# Substitutions in a minibinder against an HTH cro/C1-type domain

The binder covered a mostly helical surface of an HTH cro/C1-type domain-containing protein from Deferribacterales. Aromatic and aliphatic side chains made up much of this patch, alongside several polar and charged residues.

Target sequence: MDEYQDFLKRVSDNVKRMRLERGKTTEEIAFEALGHSSTAFVNQAENLKNGKHFNLKHLYLLAKYYECSIEVFLSDTDI

Starting binder, 68 residues: MSEEEEALRELIRALLARLPPDKRREAEEAIRGRSPEEAVRKLVAVFGGEPLPKEARSVLAFLAYEYA

The predicted pose of the binder on its target:
Amino acid sequence: MDEYQDFLKRVSDNVKRMRLERGKTTEEIAFEALGHSSTAFVNQAENLKNGKHFNLKHLYLLAKYYECSIEVFLSDTDI
Amino acid sequence: MSEEEEALRELIRALLARLPPDKRREAEEAIRGRSPEEAVRKLVAVFGGEPLPKEARSVLAFLAYEYA
Repeated sequence: MDEYQDFLKRVSDNVKRMRLERGKTTEEIAFEALGHSSTAFVNQAENLKNGKHFNLKHLYLLAKYYECSIEVFLSDTDI
Repeated sequence: MSEEEEALRELIRALLARLPPDKRREAEEAIRGRSPEEAVRKLVAVFGGEPLPKEARSVLAFLAYEYA
């Protein structure tokens, strides 16, 4: 797995971690943070399944929703 | 300003924060006066293939694949 795939995995893990820490469901994120995204998409993107990942706009909307910096999702720590 | 432009601006900021001071200064100069869209293209052109810290390379690649 190359360095870019490791980066995408880290982003997905950070997004999933934040969702669980804030006590949110994938449905809440799909409808409230990302607008009309499907619950299936959120689950797939958080786990890098079926070629899905969070894009530029998704990360901006998530950061706005959680009232945090997009940097939280880009962190090189895995926690 | 559009959400995409704001997202680009935030990611450009994240990229610059990951650069050593010398390269950060070079990047800031290269993008001075450019729109976020032009800045991304310039940064990819200037730094694509450069020996950057892994974290900086990843953010640059994300910008390149998702935008440029």

The binder's first helix lay against target L56, Y60, I70 and L74, while its fourth helix covered target Y4 and F7 and reached the loop carrying H53. All structures and binding outcomes here were computed rather than measured. Each step altered the parent, meaning the best design up to that point, and substitutions always refer to the binder.

## Step 1: R18->V/E66->K

Binder R18, in helix 1, formed a salt bridge with target E71 and a hydrogen bond to the target's L74 backbone. Binder E66, in helix 4, hydrogen-bonded to target H53. Computed binding went down sharply with the substitutions. No reliable complex emerged, so the loss of these polar links was only a possible explanation.

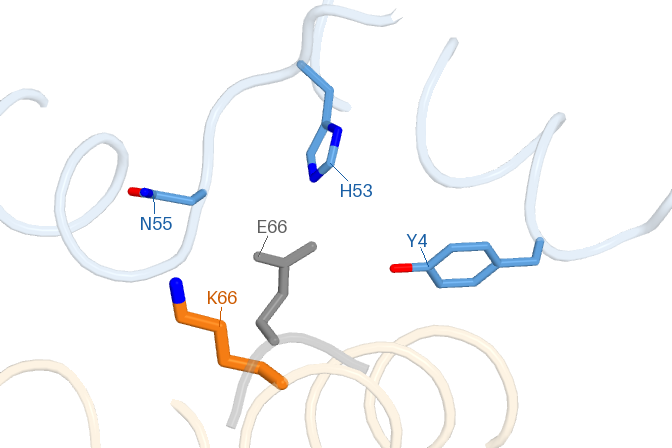
E66->K overlaid on the parent's pose near target Y4, H53 and N55, with the old side chain gray, the new one orange and target residues blue. Throughout, dashed lines are the polar contacts of just the one model drawn; the text goes by what most predictions agree on, which may be fewer bonds.

## Step 2: E10->D/L11->P

In helix 1, E10 rested on target I70, and L11 lay against target L56, I70 and L74. The variant badly underperformed in silico and could not be placed with confidence. Proline probably disturbed the helix while removing a hydrophobic contact, although it was not tested alone.

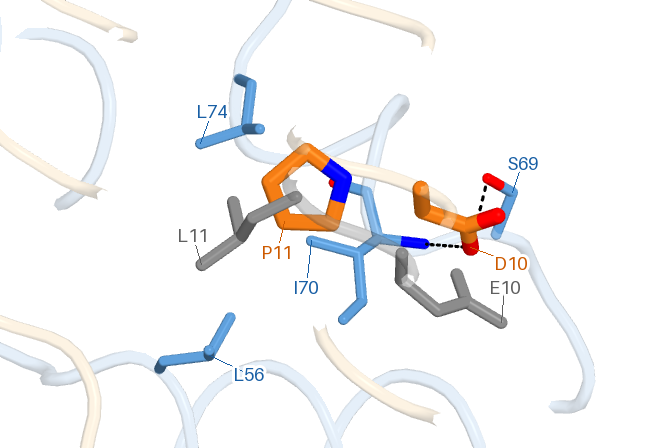
E10->D/L11->P beside target L56, I70 and L74.

## Step 3: A7->Y/R57->K

Binder A7 sat against target L56 and Y60, while binder R57, in helix 4, paired with target E3. These substitutions were predicted to diminish binding. Lysine kept the salt bridge, and tyrosine added target K57 to alanine's contacts, so the contacts did not explain the decline.

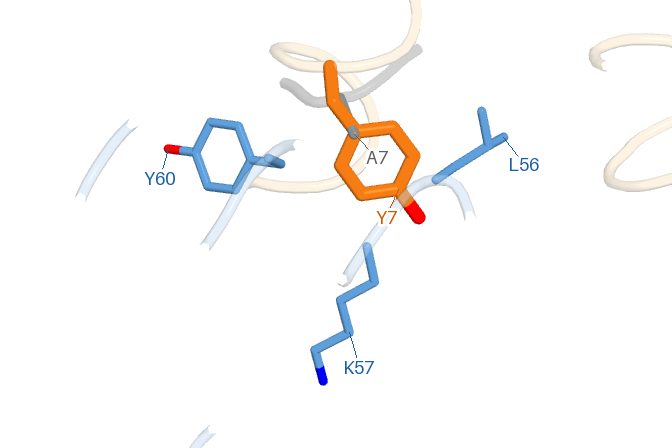
A7->Y with target L56, K57 and Y60.

## Step 4: E55->Q

In helix 4, E55 held its negative charge close to that of target D76. With glutamine there, computed binding stayed about level, and the parent was retained. The amide hydrogen-bonded to target D76, but relieving the apparent repulsion seemed to matter little.

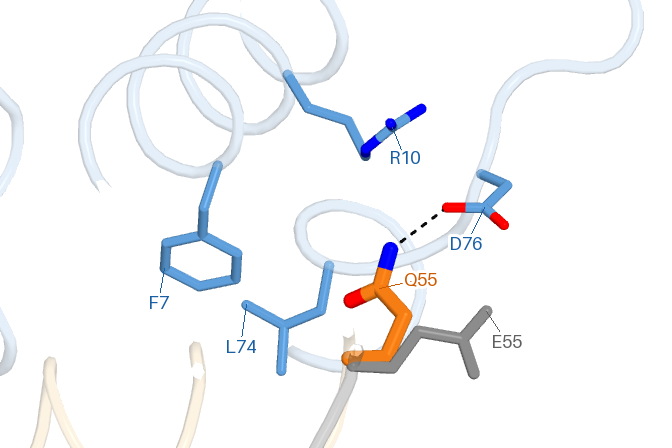
E55->Q near target F7, R10, L74 and D76.

## Step 5: R18->F/R57->G/Y65->R

The two binder arginines formed salt bridges with target E71 and E3, respectively, and binder Y65 leaned on target Y4. The variant was expected to bind about as well as the parent and was not kept.

Phenylalanine met target L74, glycine made no lasting contact, and the new arginine still lay on target Y4. Binder A14 also reached target E71. Both salt bridges appeared dispensable, though the new packing may have offset their loss.

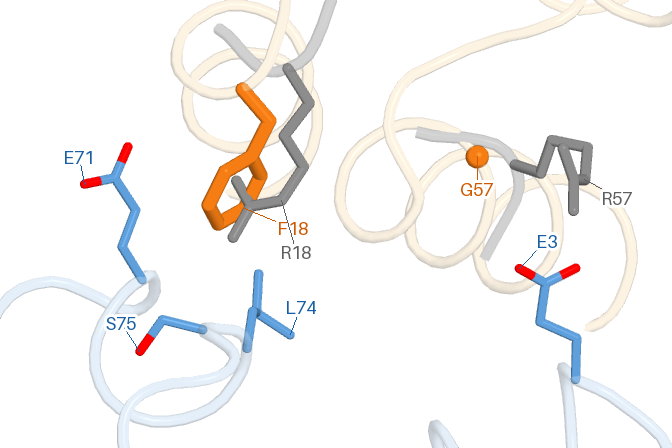
R18->F/R57->G with target E3, E71 and L74.

## Step 6: E6->L/L8->I/E50->R

In helix 1, E6 contacted target Y60 and L8 contacted target L56. E50, in a binder loop, had no steady partner on the target. Computed binding went up, and this variant became the parent.

The new leucine lay on target Y60, the isoleucine only grazed target L56, and the arginine stayed unengaged. Leucine plausibly suited the aromatic ring better than glutamate had, but no substitution could be credited individually.

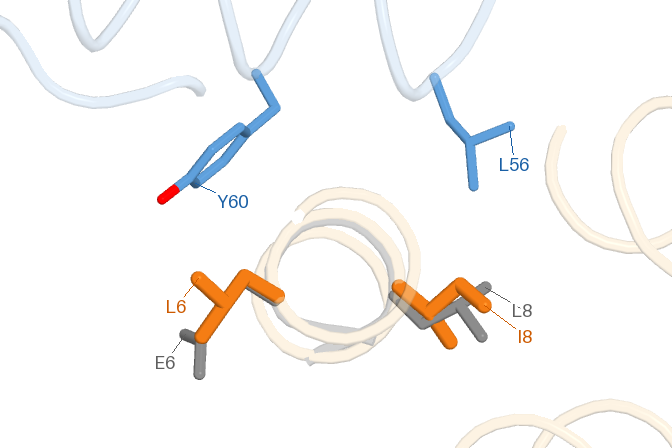
E6->L/L8->I beside target L56 and Y60.

## Step 7: I8->F/L11->D

Binder I8 made only light contact with target L56, whereas binder L11 spanned target L56, I70 and L74. The variant was expected to be a far weaker binder. No dependable binding geometry was found. A charge on this hydrophobic patch would be costly, which suggested aspartate as a cause, though the bulky phenylalanine may have contributed.

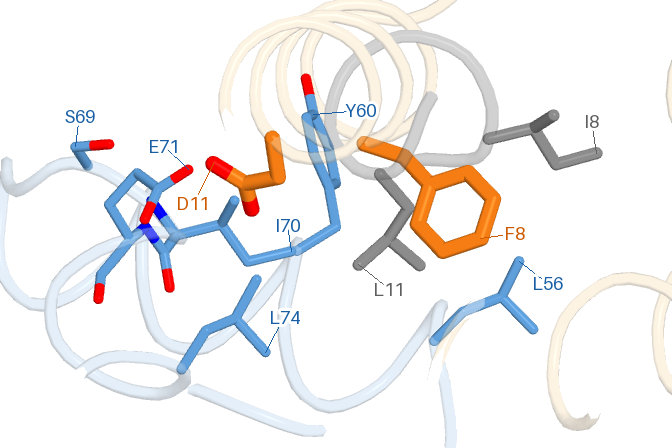
I8->F/L11->D overlaid on the parent's pose near target L56, Y60, I70 and L74.

## Step 8: E10->D/S58->N

Binder E10 touched target I70, and S58, in helix 4, touched target F7. This pair outperformed the parent in silico and was carried forward. The shorter aspartate just brushed target Y60 and I70, while asparagine remained on target F7. Drawing an acid back from a nonpolar surface may have helped, as might a better fit of asparagine against the ring.

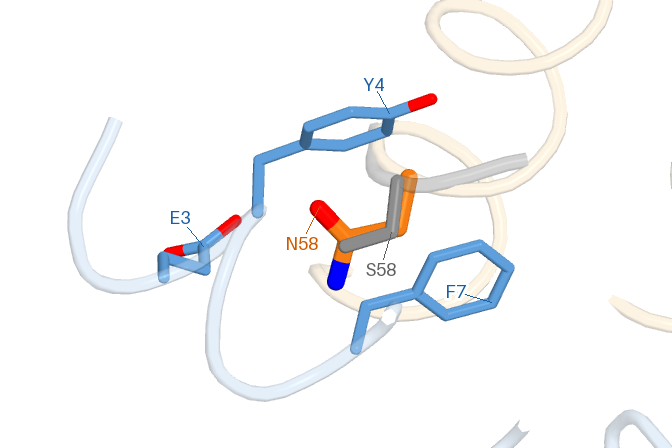
S58->N with target E3, Y4 and F7.

## Step 9: E4->F/V59->I

In helix 1, E4 skimmed target L56, and in helix 4, V59 rested on target F7. Computed binding went down.

Phenylalanine covered target L56, K57 and Y60, and binder E3 gained a hydrogen bond to target Y60. However, the isoleucine left target F7, binder L6 lost target Y60, and binder A7 and L11 lost target L56. The large ring may have made its contacts by displacing existing ones.

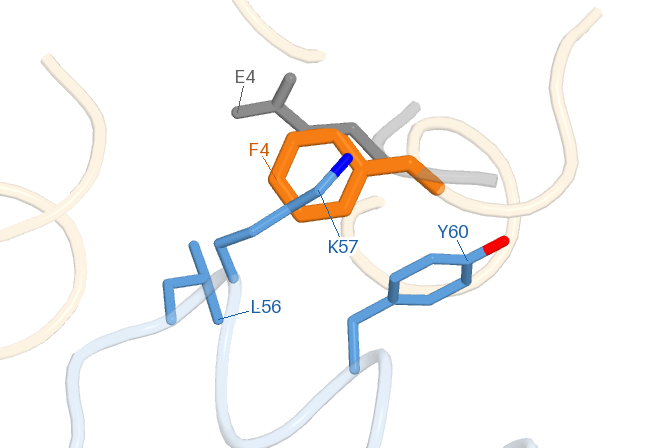
E4->F near target L56, K57 and Y60, with the parent overlaid on the new pose.

## Step 10: Y67->V

Near the end of helix 4, Y67 lay against target L56. Valine was predicted to boost binding, and the variant became the parent. The smaller side chain scarcely reached target L56, so added contact was not the reason. Removing the ring may have let neighboring residues settle more comfortably.

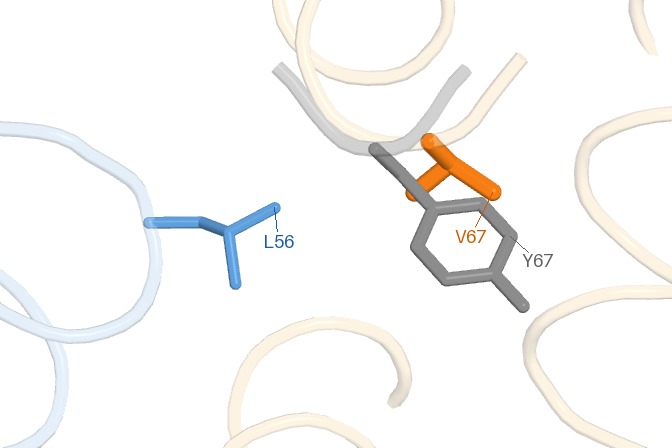
Y67->V beside target L56.

## Step 11: D10->I/R18->K/E66->M

Binder D10 grazed target Y60 and I70, and binder R18 engaged target E71 and L74. Binder E66 hydrogen-bonded to target H53 while touching target N55 and L56. Computed binding fell steeply, leaving no trustworthy complex to inspect. Since binder R18 had been replaced without net harm in step 5, suspicion fell more on the other substitutions, particularly the loss of the histidine's partner.

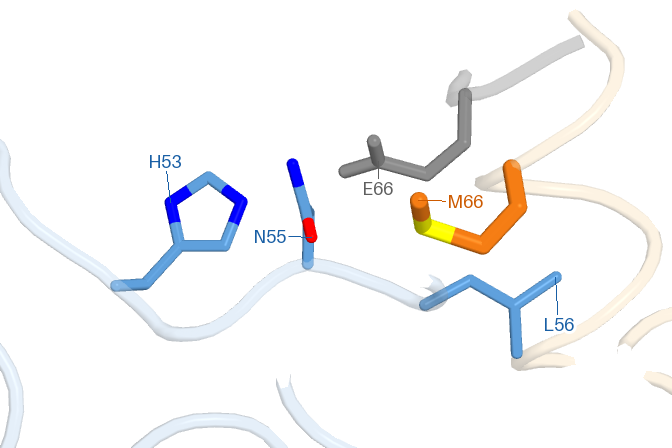
E66->M with target H53, N55 and L56.

## Step 12: D10->E/A17->R/Y65->E

In helix 1, D10 lightly touched target Y60 and I70, as A17 did target E71. Binder Y65 rested on target Y4. The variant underperformed in silico.

Binder E10 met target Y60, binder R17 formed a salt bridge with target E71, and binder E65 hydrogen-bonded to target Y4 and H53. Binder E3 also paired with target K64. These polar links may not have repaid the cost of shedding water and giving up packing on target Y4.

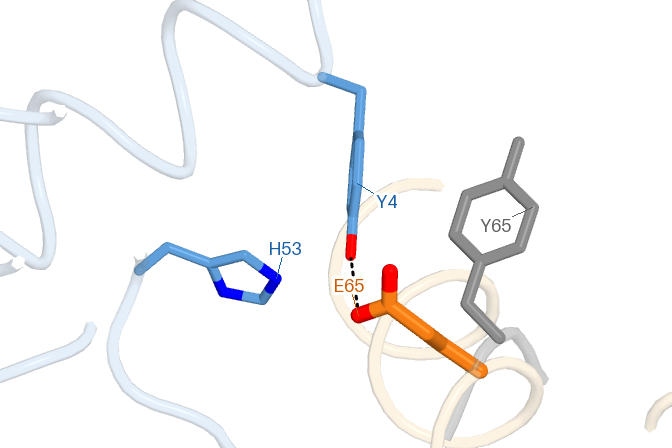
Y65->E beside target Y4 and H53.

## Step 13: A7->P/F62->Y/E66->L

Binder A7 touched target L56 and Y60. In helix 4, F62 nestled among target Y4, F7, L8, N55, L56 and L59, and E66 engaged target H53, N55 and L56. The substitutions were predicted to diminish binding greatly, and the complex could not be modelled reliably. A proline in the helix, a buried hydroxyl and a lost hydrogen bond were all plausible causes.

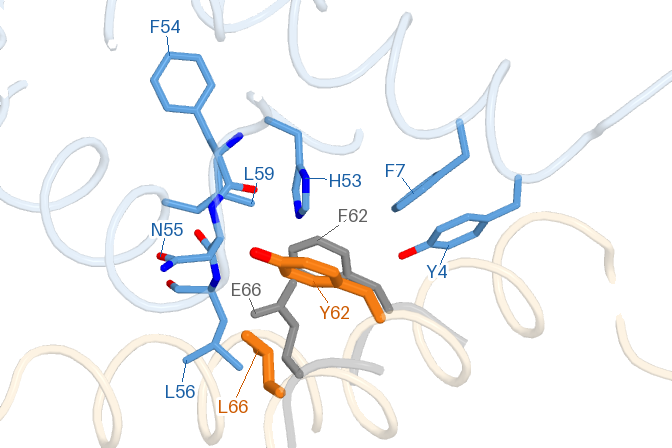
F62->Y/E66->L overlaid on the parent's pose near target Y4, F7, H53, N55, L56 and L59.

## Step 14: E4->D/F62->M

Binder E4 had marginal contact with target L56, while binder F62 occupied the hydrophobic site around target F7. A weaker binder was expected from this pair.

Aspartate formed a salt bridge with target K57, and methionine reached only target F7 and L59. Binder L11, V59 and E66 lost contact with target I70, F7 and N55, respectively. The looser packing probably outweighed the new charge pair, but either substitution could have caused it.

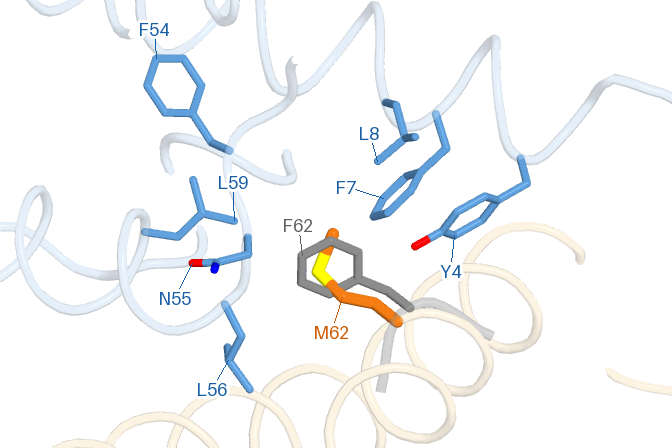
F62->M among target Y4, F7, L8, N55, L56 and L59.

## Step 15: D10->E/E55->Q

Binder D10 brushed target Y60 and I70, and binder E55 remained near target D76. The variant roughly matched the parent in silico and was set aside.

Glutamate lay more fully on target Y60 and I70, and glutamine hydrogen-bonded to the side chain and backbone of target E71. Binder L11 and A14 also reached that residue, and binder N58 bonded to the target's L74 backbone. Meanwhile, binder L11 left target L56, and binder K54 and R57 left target E3. Gains and losses apparently balanced.

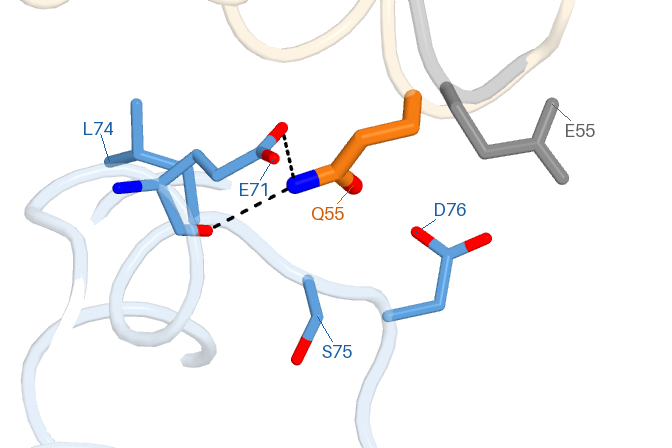
E55->Q near target E71, L74 and D76, with the parent overlaid on the new pose.

## Step 16: F62->M

Binder F62, surrounded by target Y4, F7, L8, N55, L56 and L59, was replaced on its own. Computed binding was essentially unchanged, and the parent stayed.

Methionine retained target Y4, F7, L56 and L59. Binder E66 gained a hydrogen bond to the target's L56 backbone, while binder I8 and V59 lost their contacts. A flexible hydrophobic side chain thus seemed adequate, suggesting that the decline in step 14 came from E4->D or from the combination.

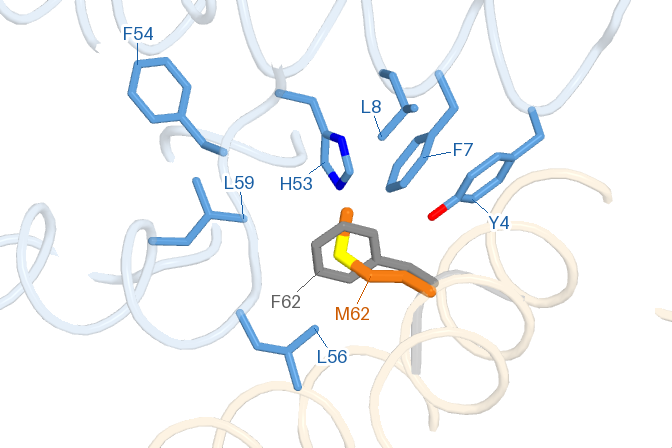
F62->M with target Y4, F7, H53, L56 and L59.

## The resulting design: E6->L/L8->I/E10->D/E50->R/S58->N/Y67->V

The best design combined steps 6, 8 and 10. Its complex was confidently modelled, and it was expected to be a far stronger binder than the starting design.

Final sequence: MSEEELAIRDLIRALLARLPPDKRREAEEAIRGRSPEEAVRKLVAVFGGRPLPKEARNVLAFLAYEVA

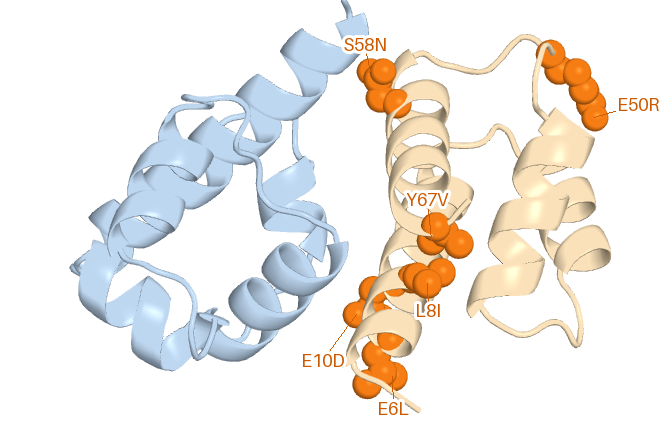
The whole final complex, with the target pale blue, the binder pale orange and the substituted side chains as orange spheres.

## What the predictions favored

The predictions favored a hydrophobic interface shared by two helices. In helix 1, leucine at 6, a small alanine at 7 and leucine at 11 covered target Y60, L56, I70 and L74. In helix 4, phenylalanine or methionine at 62 filled the site around target Y4, F7 and L59. Valine was preferred to tyrosine at binder position 67, and aspartate at 10 with asparagine at 58 was favorable as a pair.

Binder E66, the partner of target H53, looked worth keeping: every variant lacking it fared far worse in silico, though each carried other substitutions. The salt bridges from binder positions 18 and 57 seemed replaceable.

The predictions argued against proline within helix 1, a charge at binder position 11, and large rings at 4 or 7, all judged from combined substitutions. Extra hydrogen bonds and salt bridges were no guarantee of better computed binding, especially when existing hydrophobic packing was lost.